The target was a nuclear transport factor 2 family protein from Sphingomonas.

Target sequence: MKHNFFLMAAAPLLIAAAPGWKTQALASAAPYIDKANSDWERAIVSGNAAVLSAPYAANGVFIAPDGTAIHGNAGVKTMYARRPTGVKVLRATIHSDGRTAADPDDVYEWGSAQMTLLSKGKERLVVGRYLTVWHRSGKQWLITHNIAF

Starting minibinder sequence: EEEIEEVIEELREGLAELEKFKRKLERRADDEEDRELIEKLETKIIILRVIIKVLKNQGEDDDDFEDLIEFFIELVKAVRKFIKFLRELLED

Modelled complex:
Amino acid sequence: MKHNFFLMAAAPLLIAAAPGWKTQALASAAPYIDKANSDWERAIVSGNAAVLSAPYAANGVFIAPDGTAIHGNAGVKTMYARRPTGVKVLRATIHSDGRTAADPDDVYEWGSAQMTLLSKGKERLVVGRYLTVWHRSGKQWLITHNIAF
Amino acid sequence: EEEIEEVIEELREGLAELEKFKRKLERRADDEEDRELIEKLETKIIILRVIIKVLKNQGEDDDDFEDLIEFFIELVKAVRKFIKFLRELLED
């Protein structure tokens, strides 16, 4: 009777201890990535620059499709605050196509973003692709690179 | 897979060339135009490093990456055009 307790304890520990570093990094980053993508869908419609910039590290960079770099959380906030008043975003959706980890502290996430724009009374669908690098900073994850095209 | 490995090698060669040009520009940089050029060069280095890391992980684990290959090819073409511009600028 008493000898069977050791066998039961070993089996749960082996299962619980099995996840590799890649699985753990992806699981740790997922809530931050998912929140940022969901926040983007709402914030790009409302024009909330603070929410759009919040996931960026202080030294992060957004690389626009033309290759121009926007530096830092503060720079990204300024970029979004200067959006034209003649163009309105009616709807926005992110489709996350995949994510992977190169090490325990860096997760890469890629996909596409769609926006329905209203300009001069006409709706226009805009689709862009992106690759985002997320870096672990203490107990949170922040964007260090966001490449759009 | 052999195609992916060839793309990775081309990206590594482009990365090495960009790093050489970065060092050349840093030694001569003393005005705003040179600093802006260094920044654009650094942006291309970052892009290539990220692409290389993604391609290496995807080639082993995920078959659904094909829809992004055209994007990476176009980024590589843009980087090559930038390298050609740097050669003409710095080797005259």
């Amino acid at each position: 009777m008493k000898h069977n307790f050791f066998l039961m304890a070993a089996a749960p520990l082996l299962i619980a201890a099995a996840p590799g570093w890649k699985t753990q990094a992806l699981a740790s980053a997922a809530p931050y990535i998912d929140k940022a993508n969901s926040d983007w869908e709402r914030a790009i419609v409302s024009g909330n620059a603070a929410v759009l910039s919040a996931p960026y590290a202080a030294n992060g960079v957004f690389i626009a499709p033309d290759g121009t770099a926007i530096h830092g959380n503060a720079g990204v906030k300024t970029m979004y605050a200067r959006r034209p008043t003649g163009v309105k975003v009616l709807r926005a959706t992110i489709h996350s196509d995949g994510r992977t980890a190169a090490d325990p502290d860096d997760v890469y996430e890629w996909g596409s973003a769609q926006m329905t724009l209203l300009s001069k009374g006409k709706e226009r669908l805009v689709v862009g692709r992106y690759l985002t690098v997320w870096h672990r900073s203490g107990k949170q994850w922040l964007i260090t690179h966001n490449i759009a095209f | 897979e052999e195609e992916i490995e060839e793309v990775i090698e081309e990206l590594r060669e482009g990365l090495a060339e960009l790093e050489k040009f970065k060092r050349k520009l840093e030694r001569r940089a003393d005005d705003e135009e040179d600093r802006e050029l260094i920044e654009k060069l650094e942006t291309k280095i970052i892009i290539l490093r990220v692409i290389i890391k993604v391609l290496k992980n995807q080639g082993e684990d995920d078959d659904d990456f094909e829809d992004l290959i055209e994007f990476f090819i176009e980024l590589v073409k843009a980087v090559r055009k930038f390298i050609k511009f740097l050669r003409e600028l710095l080797e005259d």

All structures were computed rather than measured, so every effect on binding should be read as a prediction.

The first round changed the binder's G to E at position 59 and F to Y at position 71, and the modelled interface improved. In helix 3, F71 had packed against target F149. Y71 kept that contact, also packed against target W110, G111 and R129, and hydrogen-bonded to D97 and the G111 backbone. A hydroxyl plausibly suited this mix of aromatic and polar groups, whereas E59, in a loop, only grazed target K22. The edits were not separated, and both entered the baseline.

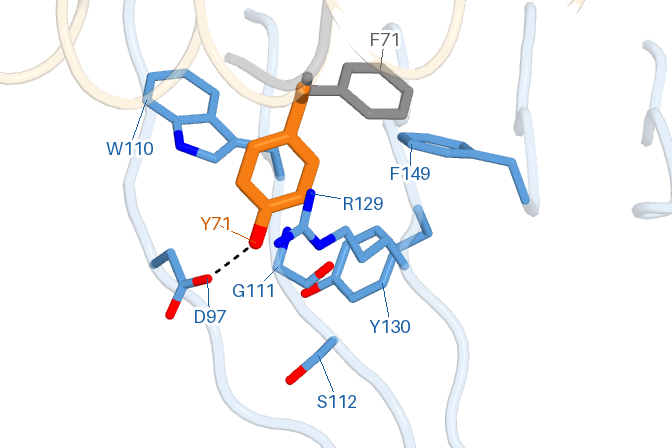
F to Y at position 71, with the old binder laid onto the new pose, the old side chain gray, the new one orange, and target residues including D97, W110, R129 and F149 blue. Each close-up shows one of several predicted models, with close polar atoms joined by dashes; the text counts only contacts that most of the models share.

Round 2 changed D to V at position 64 and E to D at position 70, both in helix 3, and was computed to be favorable. V64 lay against target W110, as D64 had, and a nonpolar side chain may have suited that ring better than a carboxylate. Either acid at position 70 scarcely reached target R129. The pair was carried forward.

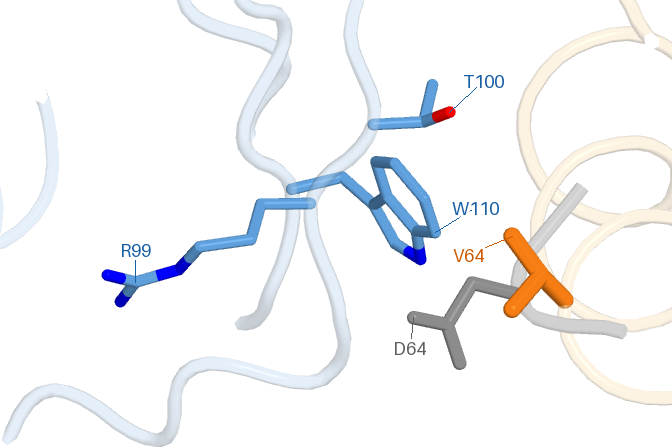
D to V at position 64, with target R99, T100 and W110.

With N to D at position 57 in round 3, the design was expected to be a much weaker binder. N57, in helix 2, had packed on target A102, whereas D57 only brushed A102 and Y108. Packing shifted elsewhere, and binder K53 lost its salt bridge to target D106. The new negative charge may have been poorly tolerated near target D103 and D106. N57 was retained.

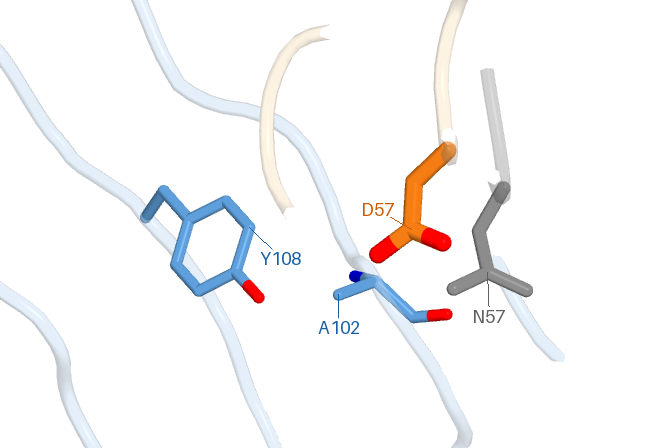
N to D at position 57, with target A102 and Y108.

Round 4 combined T to W at position 43 with Y to E at position 71, and the modelled interface deteriorated sharply. No reliable binding pose emerged. T43, in helix 2, had rested on target I63 and A69 and hydrogen-bonded to the G67 backbone, where tryptophan may have been too large. E71 would have put an acid near target D97. Either could have been responsible, and both were discarded.

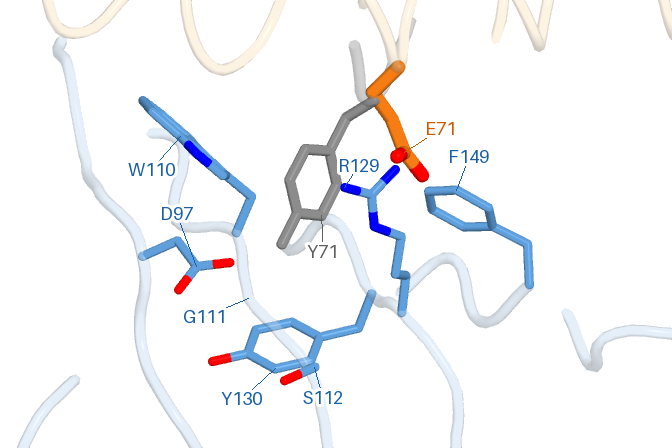
Y to E at position 71, with the variant laid onto the earlier pose beside target D97, W110, R129 and F149.

In round 5, D to S at position 67 was computed to be favorable. D67, in helix 3, had made only glancing contact with target D97 and W110, whereas S67 hydrogen-bonded to W110. The small, neutral side chain probably helped both by forming this bond and by removing a like charge beside D97. S67 joined the baseline.

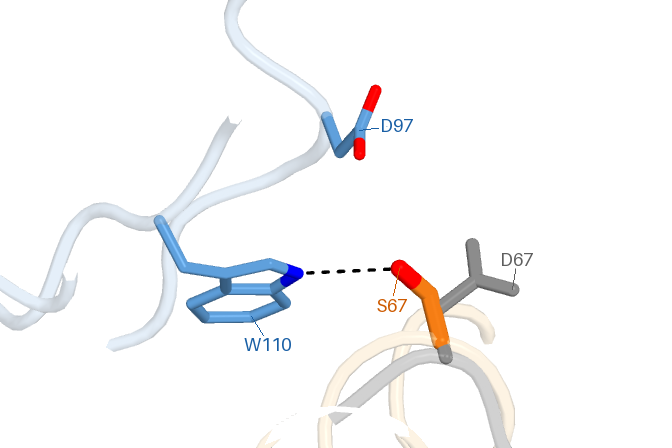
D to S at position 67, with target D97 and W110.

Round 6 changed E to V at position 3 and K to L at position 40, giving what was expected to be a far weaker binder. Position 3, in helix 1, had no stable contact with the target in either form, and L40, in helix 2, packed on target G67 just as K40 had. The contacts did not explain the result, although losing a positive charge near target D66 may have mattered. Neither edit was kept.

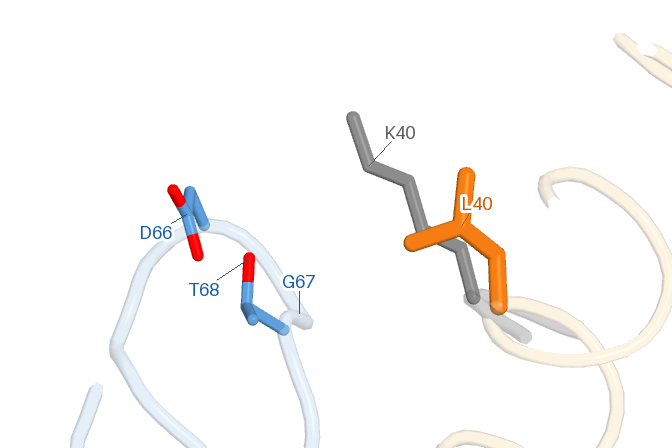
K to L at position 40, with target D66, G67 and T68.

For round 7, V to E at position 54 accompanied Y to R at position 71. The pair was computed to be highly unfavorable, and the binder could not be placed with confidence. E54 put a charge where valine, in helix 2, had packed on target Y108, while R71 replaced an aromatic ring with a positive charge near target R129. Both were plausible causes, and the baseline stood.

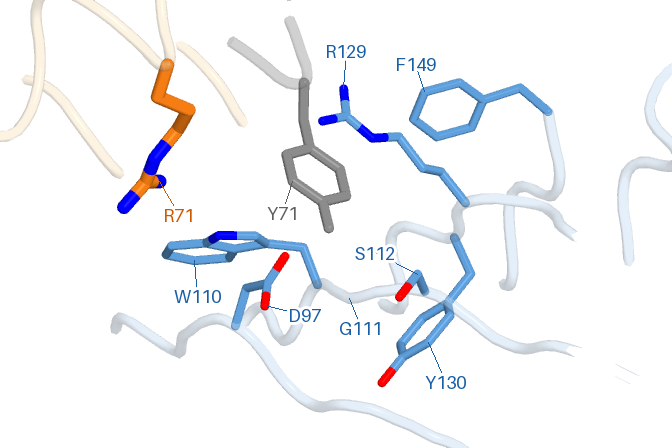
Y to R at position 71, with the variant laid onto the earlier pose beside target D97, W110, R129 and F149.

Round 8 changed only T to V at position 43, and the modelled interface deteriorated greatly. V43 still packed on target I63 but lost threonine's contact with A69 and its hydrogen bond to the G67 backbone. Binder I46 also came away from target I63. Valine resembles threonine in shape but has a methyl in place of the hydroxyl, so it may have crowded a polar backbone group it could not bond to. T43 remained.

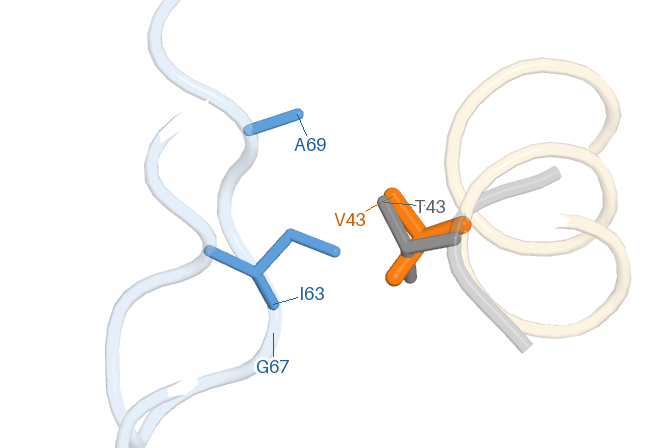
T to V at position 43, with target I63, G67 and A69.

After V to L at position 54 and A to I at position 78 in round 9, the design was expected to be a stronger binder. V54 had packed only on target Y108, whereas L54 also reached T100 and A102. In helix 3, I78 met target F149, with which alanine had made no lasting contact. Binder V50 gained a backbone hydrogen bond to target Y108 and packing on H145 and I147. Both larger side chains appeared to extend the nonpolar contact, and they entered the baseline together.

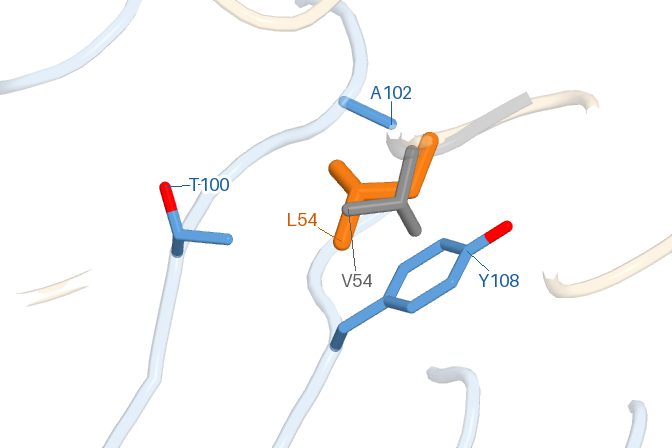
V to L at position 54, with target T100, A102 and Y108.

I to E at position 73, in round 10, was computed to be unfavorable. Neither residue at this helix 3 position made stable contact with the target, so the effect was probably indirect. Some contacts formed elsewhere, but binder E39 lost its hydrogen bond to the target A69 backbone, V50 lost its bond to target Y108, and L54 left target T100. The edit was dropped.

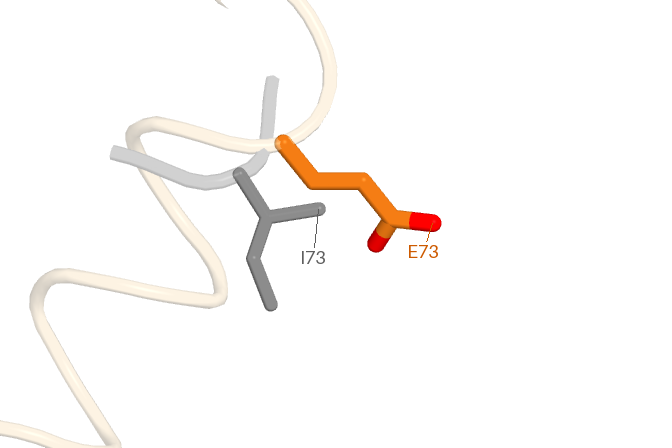
I to E at position 73, with no target residue close enough to be drawn.

Round 11 changed Y to A at position 71, and the modelled interface was about as good as before. Alanine gave up tyrosine's hydrogen bonds and broad packing, only skimming target R129 and F149, while binder D70 formed a salt bridge with R129. That bridge may have offset the loss, and the result suggested that tyrosine was dispensable in this setting despite its extensive contacts. The baseline kept Y71.

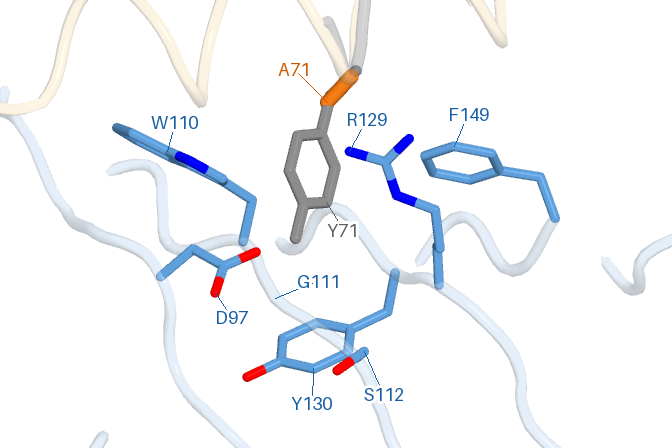
Y to A at position 71, with target D97, W110, G111, R129 and F149.

In round 12, L to V at position 41 and V to I at position 79 were computed to be roughly neutral. These positions, in helices 2 and 3, had no persistent target contact before or after the conservative swaps. Binder K40, I47 and D70 gained contacts with target G67, I63 and R129, respectively, without evident benefit. Neither edit was adopted.

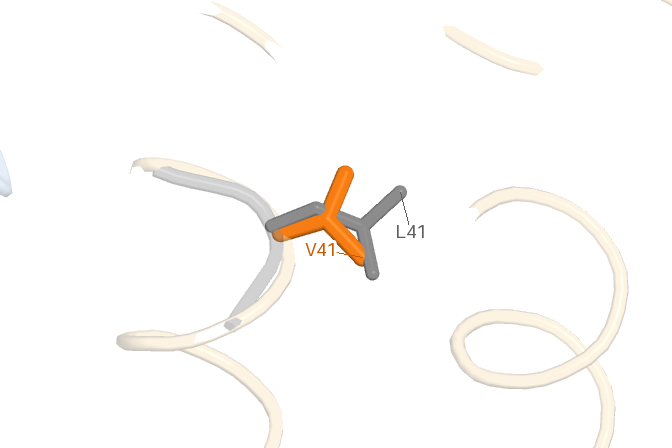
L to V at position 41, with no target residue near enough to be drawn.

Round 13 paired L to V at position 41 with T to A at position 43, leaving predicted binding essentially unchanged. V41 again stayed clear of the interface. A43 kept the packing on target I63 but lost the A69 contact and the G67 hydrogen bond. Binder I47 gained contact with target I63, while E39 lost its bond to target A69. Threonine's hydrogen bond thus seemed optional, and valine's earlier penalty more likely reflected nonpolar bulk beside the target backbone. The baseline was unaltered.

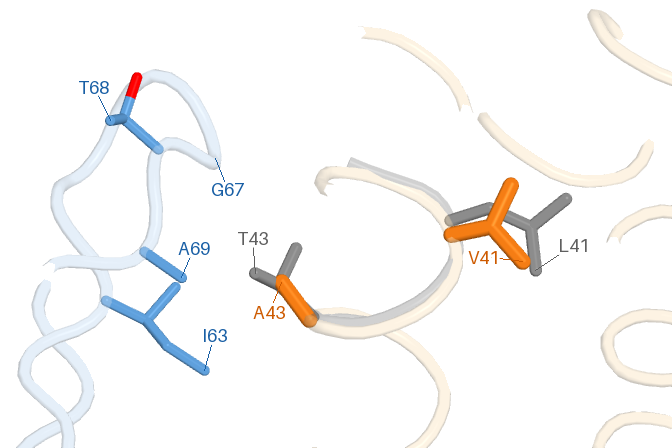
T to A at position 43 and L to V at position 41, with target I63, G67, T68 and A69.

Round 14 changed L to S at position 54 and L to M at position 75, and the modelled interface neither improved nor deteriorated appreciably. S54 kept contact with target Y108 but lost T100 and A102. In helix 3, M75 reached beyond leucine's partner, target F149, to L131 and I147. Binder N57 also hydrogen-bonded to the target A102 backbone, and binder D62 engaged target K22 and T100. Gains and losses may have cancelled, and both leucines were retained.

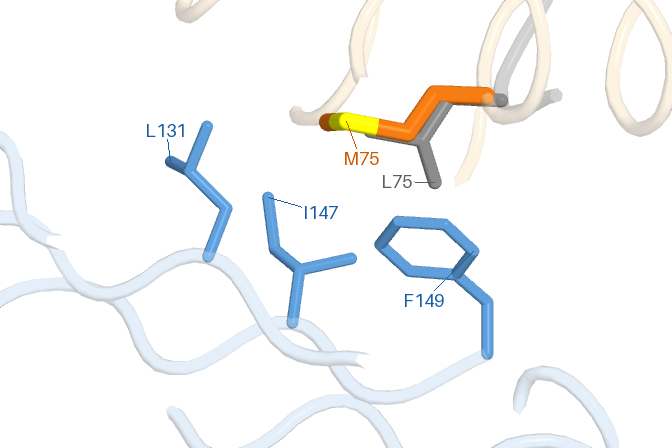
L to M at position 75, with target L131, I147 and F149.

In round 15, K to L at position 40 with Y to A at position 71 was computed to be strongly unfavorable. K40 had lightly touched target D66 and G67, but L40 held no stable contact, and A71 packed only on target F149. Binder E39 lost its bond to target A69, and E74 its salt bridge to target R129. Since A71 alone had been neutral and L40 had also featured in round 6, the lysine's replacement was the likelier cause. Both edits were rejected.

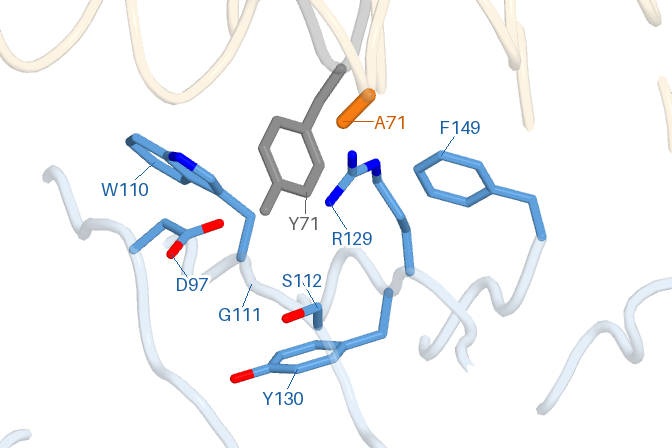
Y to A at position 71 in the variant carrying L40, with target D97, W110, R129 and F149.

With Q to I at position 58 and Y to A at position 71, round 16 was expected to bind about as well as the baseline. In the loop, I58 just reached target T100, where glutamine had made no regular contact. A71 only grazed target W110, R129 and F149. Binder D70 again bridged to target R129, and N57 bonded to the target A102 backbone. Isoleucine appeared to add little, and neither edit was kept.

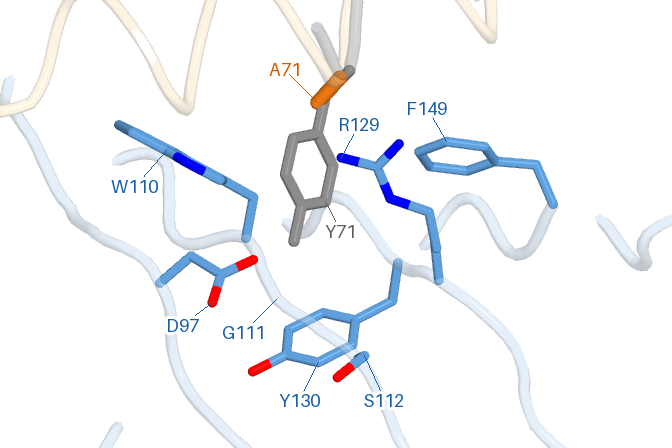
Y to A at position 71 in the variant carrying I58, with target D97, W110, R129 and F149.

Round 17 changed K to L at position 44 and F to Y at position 72, and the modelled interface deteriorated severely. L44, in helix 2, lost lysine's faint contact with target G67, while Y72, in helix 3, grazed target L131 as phenylalanine had. Binder E39 lost its bond to target A69 and L54 its packing on target A102, although I47 and E59 gained contacts. These shifts did not clearly explain so large an effect or single out either edit, and both were discarded.

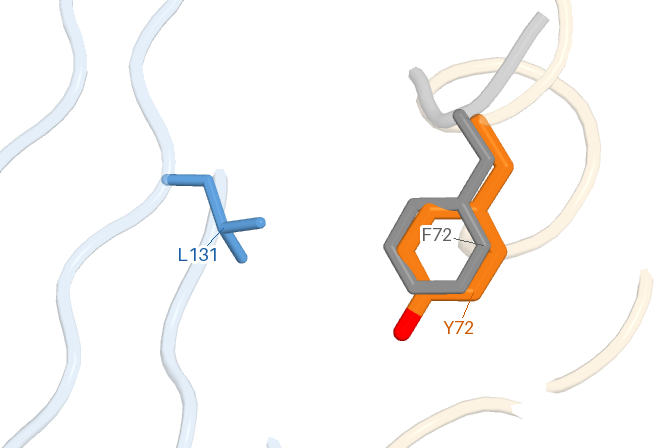
F to Y at position 72, with target L131.

The best design overall came from round 9 and carried L54, E59, V64, S67, D70, Y71 and I78. Its interface was modelled with confidence, and it was expected to be a far stronger binder than the starting design.

Final sequence: EEEIEEVIEELREGLAELEKFKRKLERRADDEEDRELIEKLETKIIILRVIIKLLKNQEEDDDVFESLIDYFIELVKIVRKFIKFLRELLED

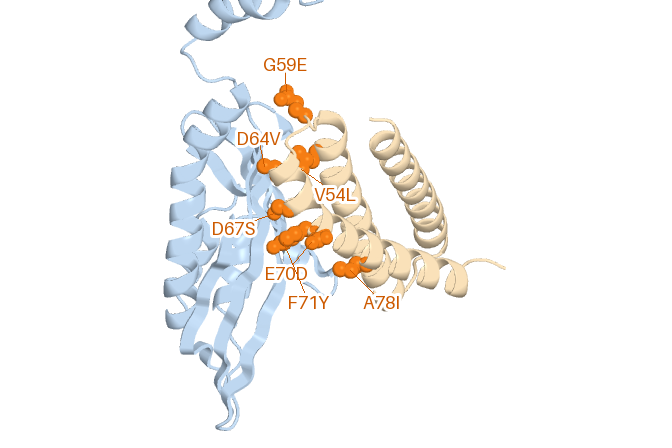
The whole final complex, with the target pale blue, the binder pale orange, and side chains that differ from the start as orange spheres.

The predictions favored a binder that laid nonpolar side chains from helices 2 and 3 across the target's strands. Binder I46, I47, V50 and L54 covered target I63, I147, V133, H145 and Y108. Binder V64 and L68 lay on target W110, and L75 and I78 on target F149. Position 67 did better with a small, neutral hydrogen-bonding residue than with an acid. Positions 43 and 71 accommodated threonine and tyrosine, respectively, whose hydroxyls could pair with nearby polar groups, although alanine was tolerated at each. Around this core, binder K53, D61 and E74 formed salt bridges with target D103 and D106, K22, and R129, respectively.

The predictions disfavored acids at binder positions 57 and 67, near the target's aspartates, as well as valine at 43 and glutamate at 73. Leucine in place of K40 was also suspect. With less certainty, because they were tried only in pairs, the predictions argued against tryptophan at 43, glutamate at 54, a charge at 71, and the combination of L44 and Y72.